# Refining a Helical Minibinder Against a MarR-Family Regulator

The target is a DNA-binding MarR family transcriptional regulator from *Frisingicoccus*; the chain shown may be one domain of it. The binder is a 66-residue helical minibinder.

Target sequence: MENKEIQEEMFRAMFRLKHLNMSGMLKDISIGEYKILEMCSGCPAFDDGEDGASVSGMAAQMRVSAPAVSRLLKGMEGKDYIVRQVDAKDRRNTRVFITETGRAKQEECCEIFQNYTKRVFGRMGEDNMLQLLNLFNQMLGVMEDELKKTEKGDRIC

Starting binder, the first parent sequence: EEEEEEEEFIEAIRKNPGAAFFLFFQALDELDEALENPDENSPEEIFLAFLRVLGAAIVMFAQSAQ

The predicted pose of the binder on its target:
């Protein structure tokens, strides 16, 4: 396969990834809303040191505008997934908290995705998944080595 | 120090499988944005977005082996 053909196949794979429809497995929730539930669920990966989640913090994590987050929150409030509380010090600041209904939905969606990925892993098989990982790590190693070639000065081994 | 930070991150992901799904979906959204705005993104930036999706997918599937 020539380099141009490889480049075209890579772009085709990128568009296949873009068009994966995992949201179709969910009921009454979008992927954007699911991401908000994860950020509100108390996961240490999203902890900013305060209770609940801030709209600005979530917008930054999602790389979208604050109005886009606010539109999702409005729909989520209507479904009882979250509640908003005004900051006592600054009423323009809002903290978002997951409800019991929201937490149940987050767990339901997570289980759906876990079952899906388990089925995909099972059909790929351990050997193929390890081969994929090995090739990915090999590429990272080559990338690291190429970056070191631009390093100036002597190395201390 | 850096080894401790990596171990803490890995443990957090293992305990919170939803974080892996968040990372995967976020990487997909970023790749989608990069592909739809080629004038604002260099080919290198598009490729790095693609690598982030691959890395997140590997993490997501690794949790299925547990």
């Amino acid at each position: 396969m020539e380099n141009k053909e490889i480049q075209e196949e890579m772009f085709r794979a990128m568009f296949r990834l873009k068009h994966l429809n995992m949201s179709g497995m969910l009921k009454d929730i979008s992927i954007g809303e699911y991401k908000i539930l994860e950020m509100c669920s108390g996961c240490p990966a999203f902890d900013d040191g305060e209770d609940g989640a801030s709209v600005s913090g979530m917008a930054a994590q999602m790389r979208v505008s604050a109005p886009a987050v606010s539109r999702l929150l409005k729909g989520m409030e209507g479904k009882d997934y979250i509640v908003r509380q005004v900051d006592a010090k600054d009423r323009r600041n809002t903290r978002v908290f997951i409800t019991e209904t929201g937490r149940a939905k987050q767990e339901e969606c997570c289980e759906i995705f876990q079952n899906y990925t388990k089925r995909v892993f099972g059909r790929m098989g351990e050997d193929n998944m390890l081969q994929l990982l090995n090739l990915f790590n090999q590429m990272l190693g080559v990338m690291e080595d190429e970056l070191k070639k631009t390093e100036k000065g002597d190395r201390i081994c | 120090e850096e080894e401790e930070e990596e171990e803490e991150f890995i443990e957090a992901i293992r305990k919170n499988p939803g974080a892996a799904f968040f990372l995967f979906f976020q990487a997909l959204d970023e790749l989608d944005e990069a592909l739809e705005n080629p004038d604002e993104n260099s080919p290198e930036e598009i490729f790095l977005a693609f690598l982030r999706v691959l890395g997140a997918a590997i993490v997501m599937f690794a949790q299925s082996a547990q």

Every structure and outcome here comes from computer prediction, and no experiment has tested any of them.

## The starting interface

Binder helices 2 and 3 supply most of the modelled contacts. Their greasy side chains meet a largely nonpolar target surface: Phe25 reaches target Met22, Ile31, Tyr34 and Phe113, while Phe61 reaches target Val120 and Met129. Charges sit among them. Binder Asp29 pairs with target Lys35, Glu30 with target Arg63, and both Asp32 and Glu36 with target Lys18.

Each variant below carries two mutations and is compared with the current parent sequence. If a variant is predicted to be better, it becomes the new parent; otherwise the parent stays.

## Alanine 19 to tyrosine, aspartate 32 to serine

Both positions lie on helix 2. Ala19 makes only slight contact with target Glu38 and Cys43, whereas Asp32 forms a salt bridge with target Lys18.

Binding verdict, alanine 19 to tyrosine with aspartate 32 to serine in the binder: improved, by prediction. This variant becomes the parent. Tyr19 now lies against target Cys43, Ala45 and Phe46, and Ser32 still touches Lys18 without the salt bridge. The larger aromatic surface may outweigh the lost charge pair, since Glu36 still holds Lys18, but the two effects are not separated.

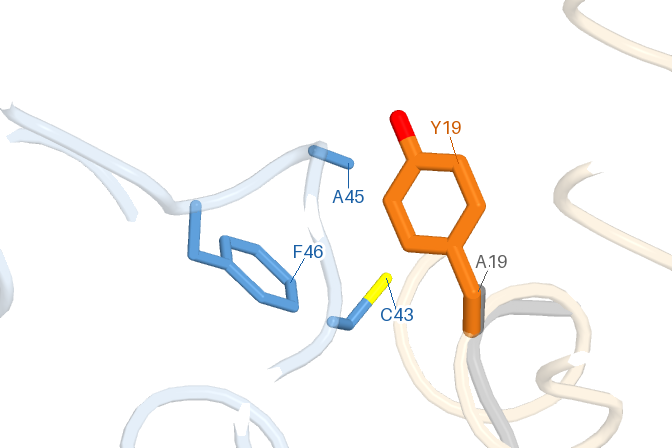
Alanine 19 to tyrosine, with the old side chain in gray, the new one in orange and target residues Cys43, Ala45 and Phe46 in blue. These views use one predicted model apiece and draw its polar contacts as dashes; the text follows the consensus of the predictions, so the two can differ.

## Leucine 31 to phenylalanine, isoleucine 58 to leucine

Leu31, on helix 2, rests on target Met14. Ile58, on helix 3, touches target Leu133 and Phe136.

Leucine 31 to phenylalanine with isoleucine 58 to leucine probably makes little difference to binding, so the parent stays. Phe31 gains target Leu17 and Lys18, but Leu58 keeps only Phe136, and binder Leu35 loses Phe11 and Met14. Contacts won and lost plausibly cancel out.

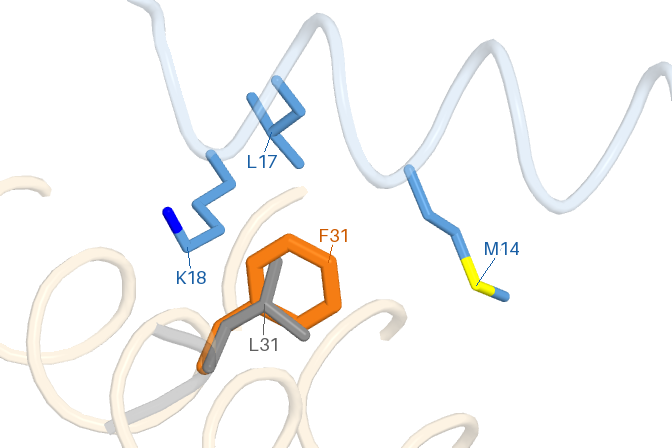
Leucine 31 to phenylalanine beside target Met14, Leu17 and Lys18.

## Aspartate 29 to threonine, phenylalanine 50 to methionine

Asp29, on helix 2, forms a salt bridge with target Lys35. Phe50, on helix 3, covers target Met14 and Leu17.

For aspartate 29 to threonine with phenylalanine 50 to methionine, binding to the target is predicted to be lower, and the parent is kept. Thr29 manages a hydrogen bond to Lys35 but has no charge to offer it, and Met50 no longer reaches Leu17. Either loss could contribute.

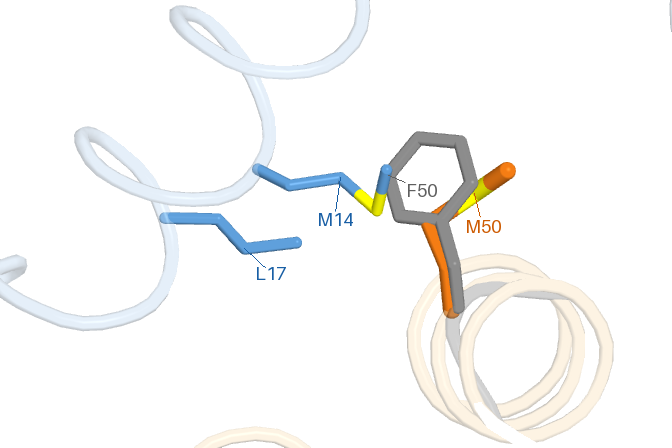
Phenylalanine 50 to methionine beside target Met14 and Leu17.

## Tyrosine 19 to leucine, phenylalanine 61 to leucine

Tyr19 touches target Cys43, Ala45 and Phe46. Phe61, on helix 3, sits among target Thr117, Val120, Phe121 and Met129.

Once tyrosine 19 to leucine and phenylalanine 61 to leucine are introduced, the predicted interaction between this binder and the target persists nearly unaltered. The parent does not change. Leu19 keeps all three contacts, and Leu61 loses only Phe121. Leucine is also nonpolar, which may be enough at both places.

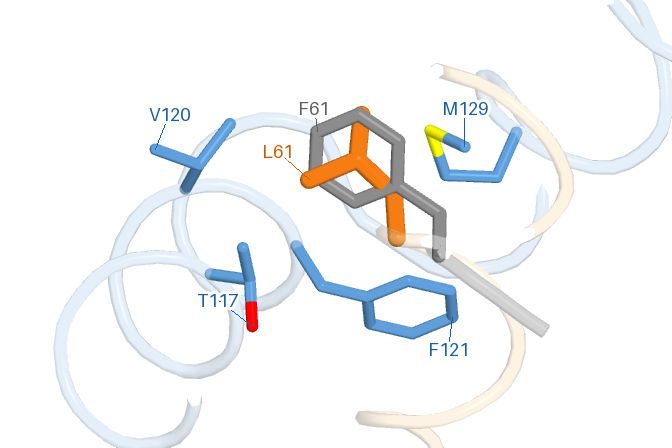
Phenylalanine 61 to leucine among target Thr117, Val120, Phe121 and Met129.

## Phenylalanine 47 to arginine, methionine 60 to histidine

Both residues are on helix 3. Phe47 lies against target Met10, and Met60 against target Thr117.

Predicted effect: phenylalanine 47 to arginine with methionine 60 to histidine in the binder — greatly weakens binding to the target. The parent is retained. Arg47 still touches Met10 and His60 still touches Thr117, so the contacts alone do not explain so large a drop. One possibility is that a charged arginine is poorly suited to a nonpolar neighborhood.

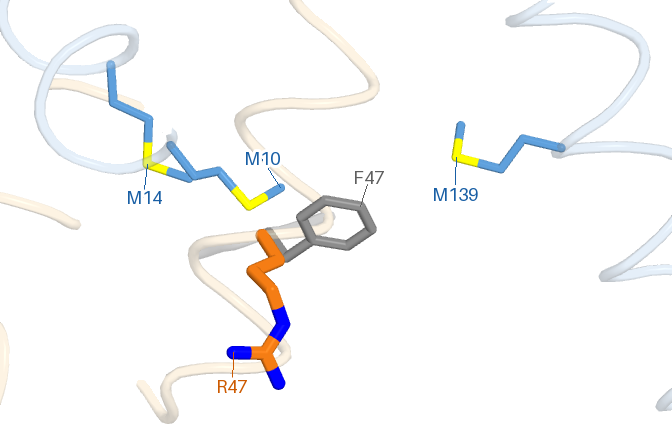
Phenylalanine 47 to arginine near target Met10, Met14 and Met139.

## Tyrosine 19 to methionine, phenylalanine 25 to tyrosine

Tyr19 covers target Cys43, Ala45 and Phe46. Phe25, also on helix 2, is surrounded by target Met22, Ile31, Tyr34, Lys35 and Phe113.

In terms of predicted binding, tyrosine 19 to methionine with phenylalanine 25 to tyrosine is a step backward from the running best, which remains the parent. Met19 loses Phe46. Tyr25 gains hydrogen bonds to the backbone of target Met22 and Ser23 but gives up Tyr34 and Lys35. The added polarity may not repay the lost packing, though the pair leaves the cause open.

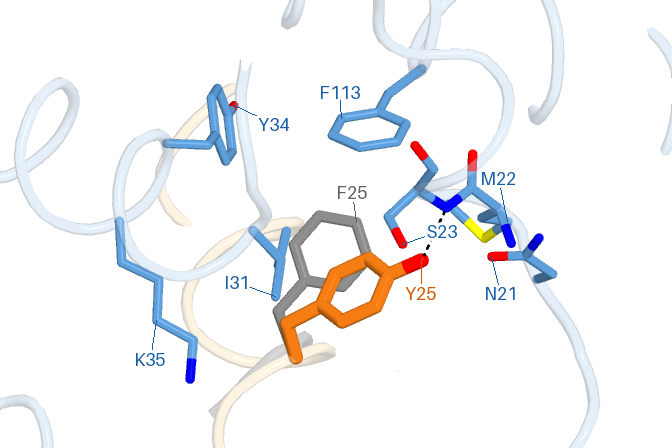
Phenylalanine 25 to tyrosine among target Asn21, Met22, Ser23, Ile31, Tyr34, Lys35 and Phe113.

## Alanine 12 to isoleucine, glutamate 36 to aspartate

Ala12, on helix 1, has no steady target contact. Glu36, on helix 2, forms a salt bridge with target Lys18 and also lies against it.

Binding verdict, alanine 12 to isoleucine with glutamate 36 to aspartate in the binder: improved, by prediction. Both mutations enter the parent. Ile12 comes into light contact with target Cys43 and Ala45, while the shorter Asp36 keeps the salt bridge. A little extra nonpolar surface at no cost in charge is a plausible reason, but these modest changes do not fully account for the gain.

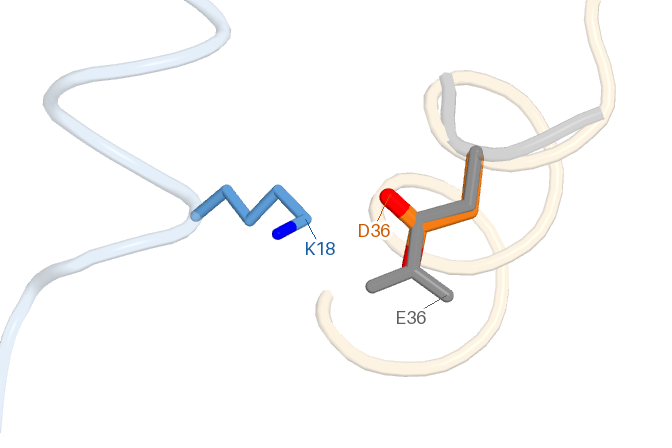
Glutamate 36 to aspartate facing target Lys18.

## Phenylalanine 22 to tyrosine, alanine 62 to tryptophan

Phe22, on helix 2, touches target Lys35, Glu38, Met39 and Phe46. Ala62, on helix 3, has no steady contact.

Phenylalanine 22 to tyrosine with alanine 62 to tryptophan probably makes little difference to binding, and the parent stands. Tyr22 adds a hydrogen bond to the backbone of target Gln61 but loses Glu38. Trp62 reaches target Phe121, Met129 and Leu130, while neighboring Phe61 and Ser64 both lose Phe121. The new tryptophan may partly replace existing packing.

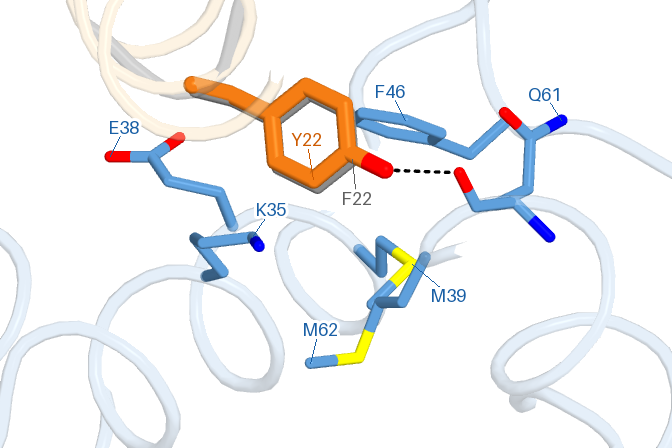
Phenylalanine 22 to tyrosine among target Lys35, Glu38, Met39, Phe46, Gln61 and Met62.

## Phenylalanine 21 to threonine, aspartate 36 to threonine

Phe21, on helix 2, is enclosed by target Tyr34, Cys110, Phe113, Gln114 and Thr117. Asp36 holds its salt bridge with target Lys18.

For phenylalanine 21 to threonine with aspartate 36 to threonine, binding to the target is predicted to be far lower, so the parent remains. Thr21 keeps only Tyr34 and Phe113, and Thr36 hardly meets Lys18. A small side chain replaces a large aromatic one while a charge pair disappears; both probably matter, in unknown shares.

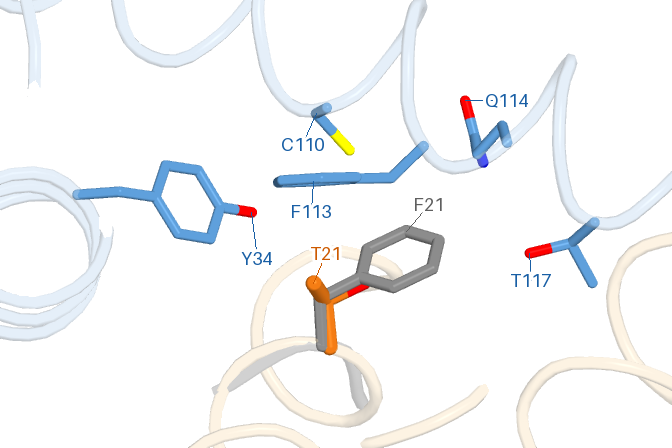
Phenylalanine 21 to threonine among target Tyr34, Cys110, Phe113, Gln114 and Thr117.

## Glutamine 26 to asparagine, isoleucine 58 to leucine

Gln26, on helix 2, hydrogen-bonds to target Lys35 and to the backbone of target Met62, which it also touches. Ile58 meets target Leu133 and Phe136.

Once glutamine 26 to asparagine and isoleucine 58 to leucine are introduced, the predicted interaction persists nearly unaltered, and the parent is unchanged. Asn26 keeps the Lys35 bond and exchanges the Met62 backbone for that of Gln61. Leu58 loses Leu133. Asparagine carries the same amide group, which may explain the tolerance.

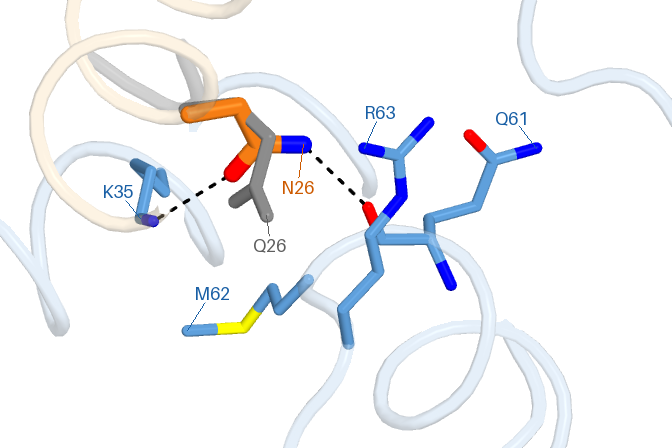
Glutamine 26 to asparagine near target Lys35, Gln61, Met62 and Arg63, from the variant that also changes position 58.

## Glutamine 26 to asparagine, alanine 62 to tryptophan

Gln26 again starts with its bonds to target Lys35 and the Met62 backbone, and Ala62 with no steady contact.

Predicted effect: glutamine 26 to asparagine with alanine 62 to tryptophan in the binder — leaves binding to the target about as it is. The parent carries on. Asn26 makes the same exchange of backbone partners, and Trp62 again gains Phe121, Met129 and Leu130. Phe61 loses Phe121 and Ile58 loses Leu133, which may offset the tryptophan's added surface.

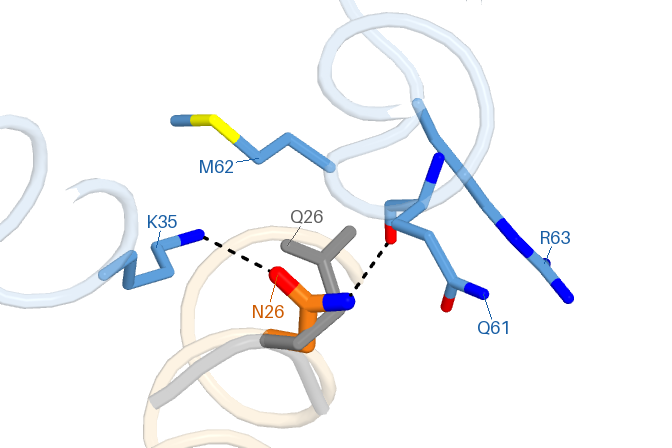
Glutamine 26 to asparagine near target Lys35, Gln61, Met62 and Arg63, from the variant that also changes position 62.

## Asparagine 16 to histidine, glutamine 26 to asparagine

Asn16, in the loop before helix 2, touches target Cys43. Gln26 bonds to target Lys35 and the Met62 backbone.

In terms of predicted binding, asparagine 16 to histidine with glutamine 26 to asparagine is neither a clear gain nor a clear loss relative to the running best, which stays the parent. His16 adds target Pro44, and Asn26 behaves as before. One extra contact at the loop appears to count for little.

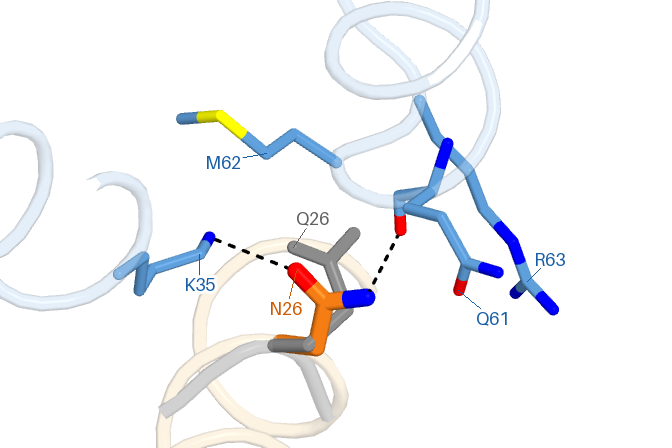
Glutamine 26 to asparagine near target Lys35, Gln61, Met62 and Arg63, from the variant that also changes position 16.

## Asparagine 16 to histidine, glycine 55 to alanine

Asn16 touches target Cys43. Gly55, on helix 3, only grazes target Phe136.

Binding verdict, asparagine 16 to histidine with glycine 55 to alanine in the binder: steady, by prediction, with no change of parent. His16 again adds Pro44, and Ala55 still only grazes Phe136. Alanine is just slightly larger than glycine, so little change at the interface is unsurprising.

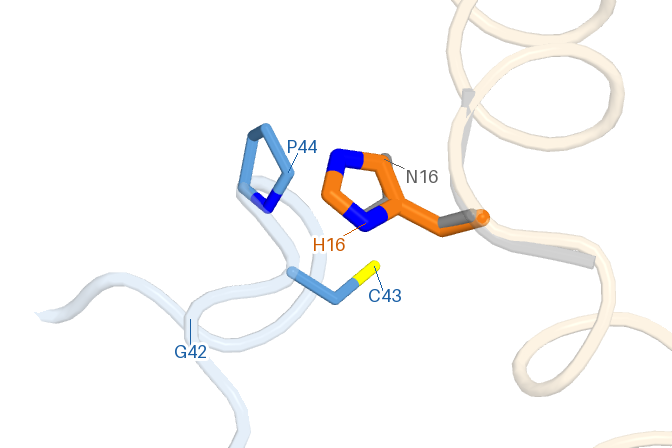
Asparagine 16 to histidine beside target Gly42, Cys43 and Pro44.

## Isoleucine 12 to valine, valine 53 to proline

Ile12 lightly touches target Cys43 and Ala45. Val53, on helix 3, lies against target Leu17.

Isoleucine 12 to valine with valine 53 to proline probably impairs binding, and the parent is kept. Val12 and Pro53 retain their partners, so direct contacts say little. Proline generally fits poorly within a helix, so a disturbed helix 3 is a reasonable suspicion.

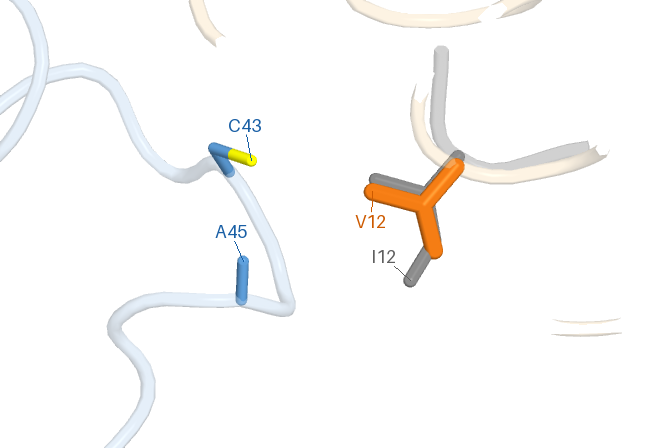
Isoleucine 12 to valine beside target Cys43 and Ala45.

## Glutamate 30 to lysine, leucine 35 to asparagine

Both are on helix 2. Glu30 forms a salt bridge with target Arg63, and Leu35 covers target Met14, Phe15 and Lys18.

For glutamate 30 to lysine with leucine 35 to asparagine, binding to the target is predicted to be far lower. The parent holds. Lys30 places a positive charge near positive Arg63, and Asn35 keeps only a faint contact with Lys18. Repulsion and lost nonpolar packing are both likely contributors.

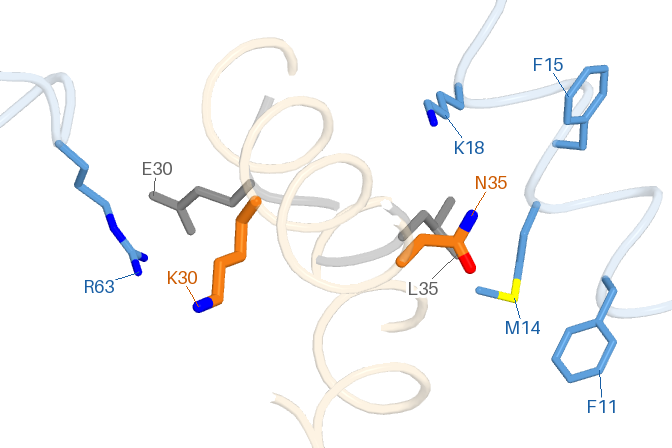
Leucine 35 to asparagine and glutamate 30 to lysine, with target Phe11, Met14, Phe15, Lys18 and Arg63.

## Glutamate 8 to arginine, phenylalanine 22 to tyrosine

Glu8, on helix 1, has no steady contact. Phe22 touches target Lys35, Glu38, Met39 and Phe46.

Once glutamate 8 to arginine and phenylalanine 22 to tyrosine are introduced, the predicted interaction persists nearly unaltered, and the parent is not replaced. Arg8 just reaches target Pro44. Tyr22 keeps all four contacts and adds a hydrogen bond to the Gln61 backbone, with no visible payoff. Tyrosine remains a large aromatic, which may be what counts here.

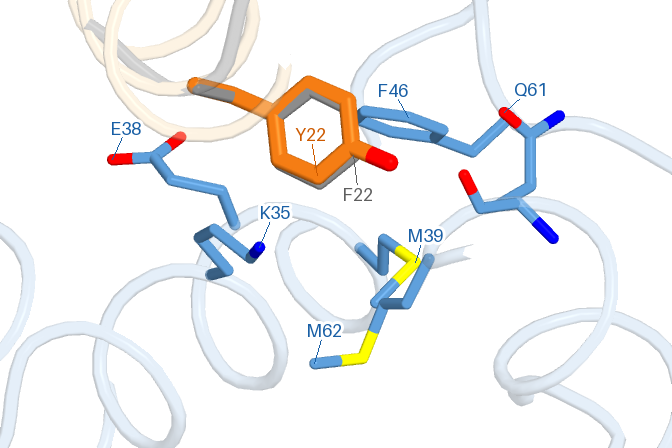
Phenylalanine 22 to tyrosine among target Lys35, Glu38, Met39, Phe46, Gln61 and Met62, from the variant that also changes position 8.

## Asparagine 16 to histidine, phenylalanine 22 to tyrosine

Asn16 meets target Cys43, and Phe22 the same four target residues as above.

Predicted effect: asparagine 16 to histidine with phenylalanine 22 to tyrosine in the binder — leaves binding to the target about as it is. The parent sequence stands. His16 adds Pro44, while Tyr22 loses Glu38 and this time shows no hydrogen bond to Gln61. The ring's packing on Lys35, Met39 and Phe46 survives, consistent with the steady result.

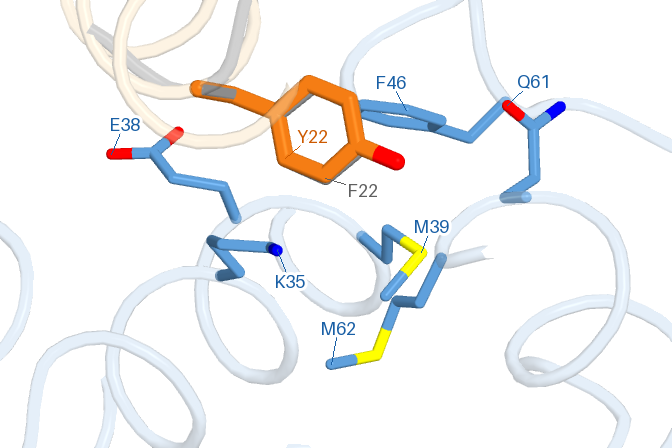
Phenylalanine 22 to tyrosine among target Lys35, Glu38, Met39, Phe46, Gln61 and Met62, from the variant that also changes position 16.

## The final design

The best design carries four mutations: alanine 12 to isoleucine, alanine 19 to tyrosine, aspartate 32 to serine and glutamate 36 to aspartate. It is predicted to bind far better than the starting binder, and its modelled interface is confident.

Final binder: EEEEEEEEFIEIIRKNPGYAFFLFFQALDELSEALDNPDENSPEEIFLAFLRVLGAAIVMFAQSAQ

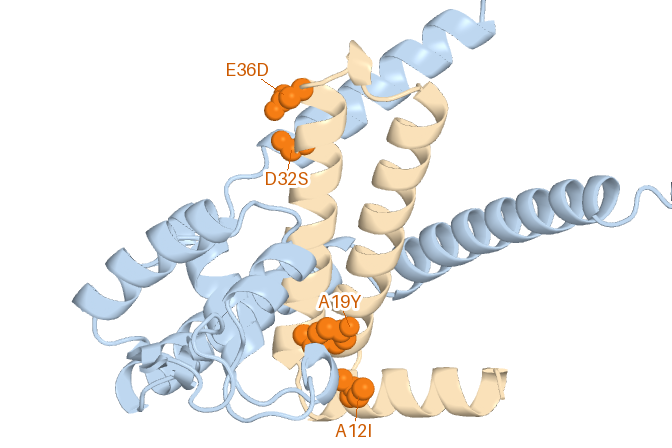
The whole final complex, with the target in pale blue, the binder in pale orange and the side chains that differ from the start as orange spheres.

## What this target wants from a binder

The predictions favor a broad nonpolar face on helices 2 and 3, edged with negative charge. Binder positions 21, 22 and 25 supply large aromatics to the target surface around Tyr34, Lys35, Met39 and Phe113. Position 22 accepts tyrosine as well as phenylalanine. Threonine at 21 and tyrosine at 25 appear only in losing pairs, so phenylalanine is the safer choice at both. Position 35 favors a nonpolar side chain, and so do 47 and 50, where phenylalanine is the safe default. Position 61 tolerates leucine.

At position 19, a sizeable nonpolar or aromatic side chain suits target Cys43, Ala45 and Phe46. Tyrosine arrives in an improving pair and leucine seems equivalent, while methionine's role is unresolved.

Charge should answer charge. Acids at 29, 30 and 36 face target Lys35, Arg63 and Lys18, and variants that remove them are predicted to be worse, always alongside a second mutation. Position 32 can apparently do without its acid while position 36 keeps one.

Position 26 accepts either amide side chain. Extra contacts from histidine at 16 or tryptophan at 62 bring no predicted gain. The patterns to avoid are positive charge near Arg63, polar or charged replacements in the nonpolar face and, more tentatively, proline within helix 3. Because mutations were always paired, each of these lessons is a lead to test singly.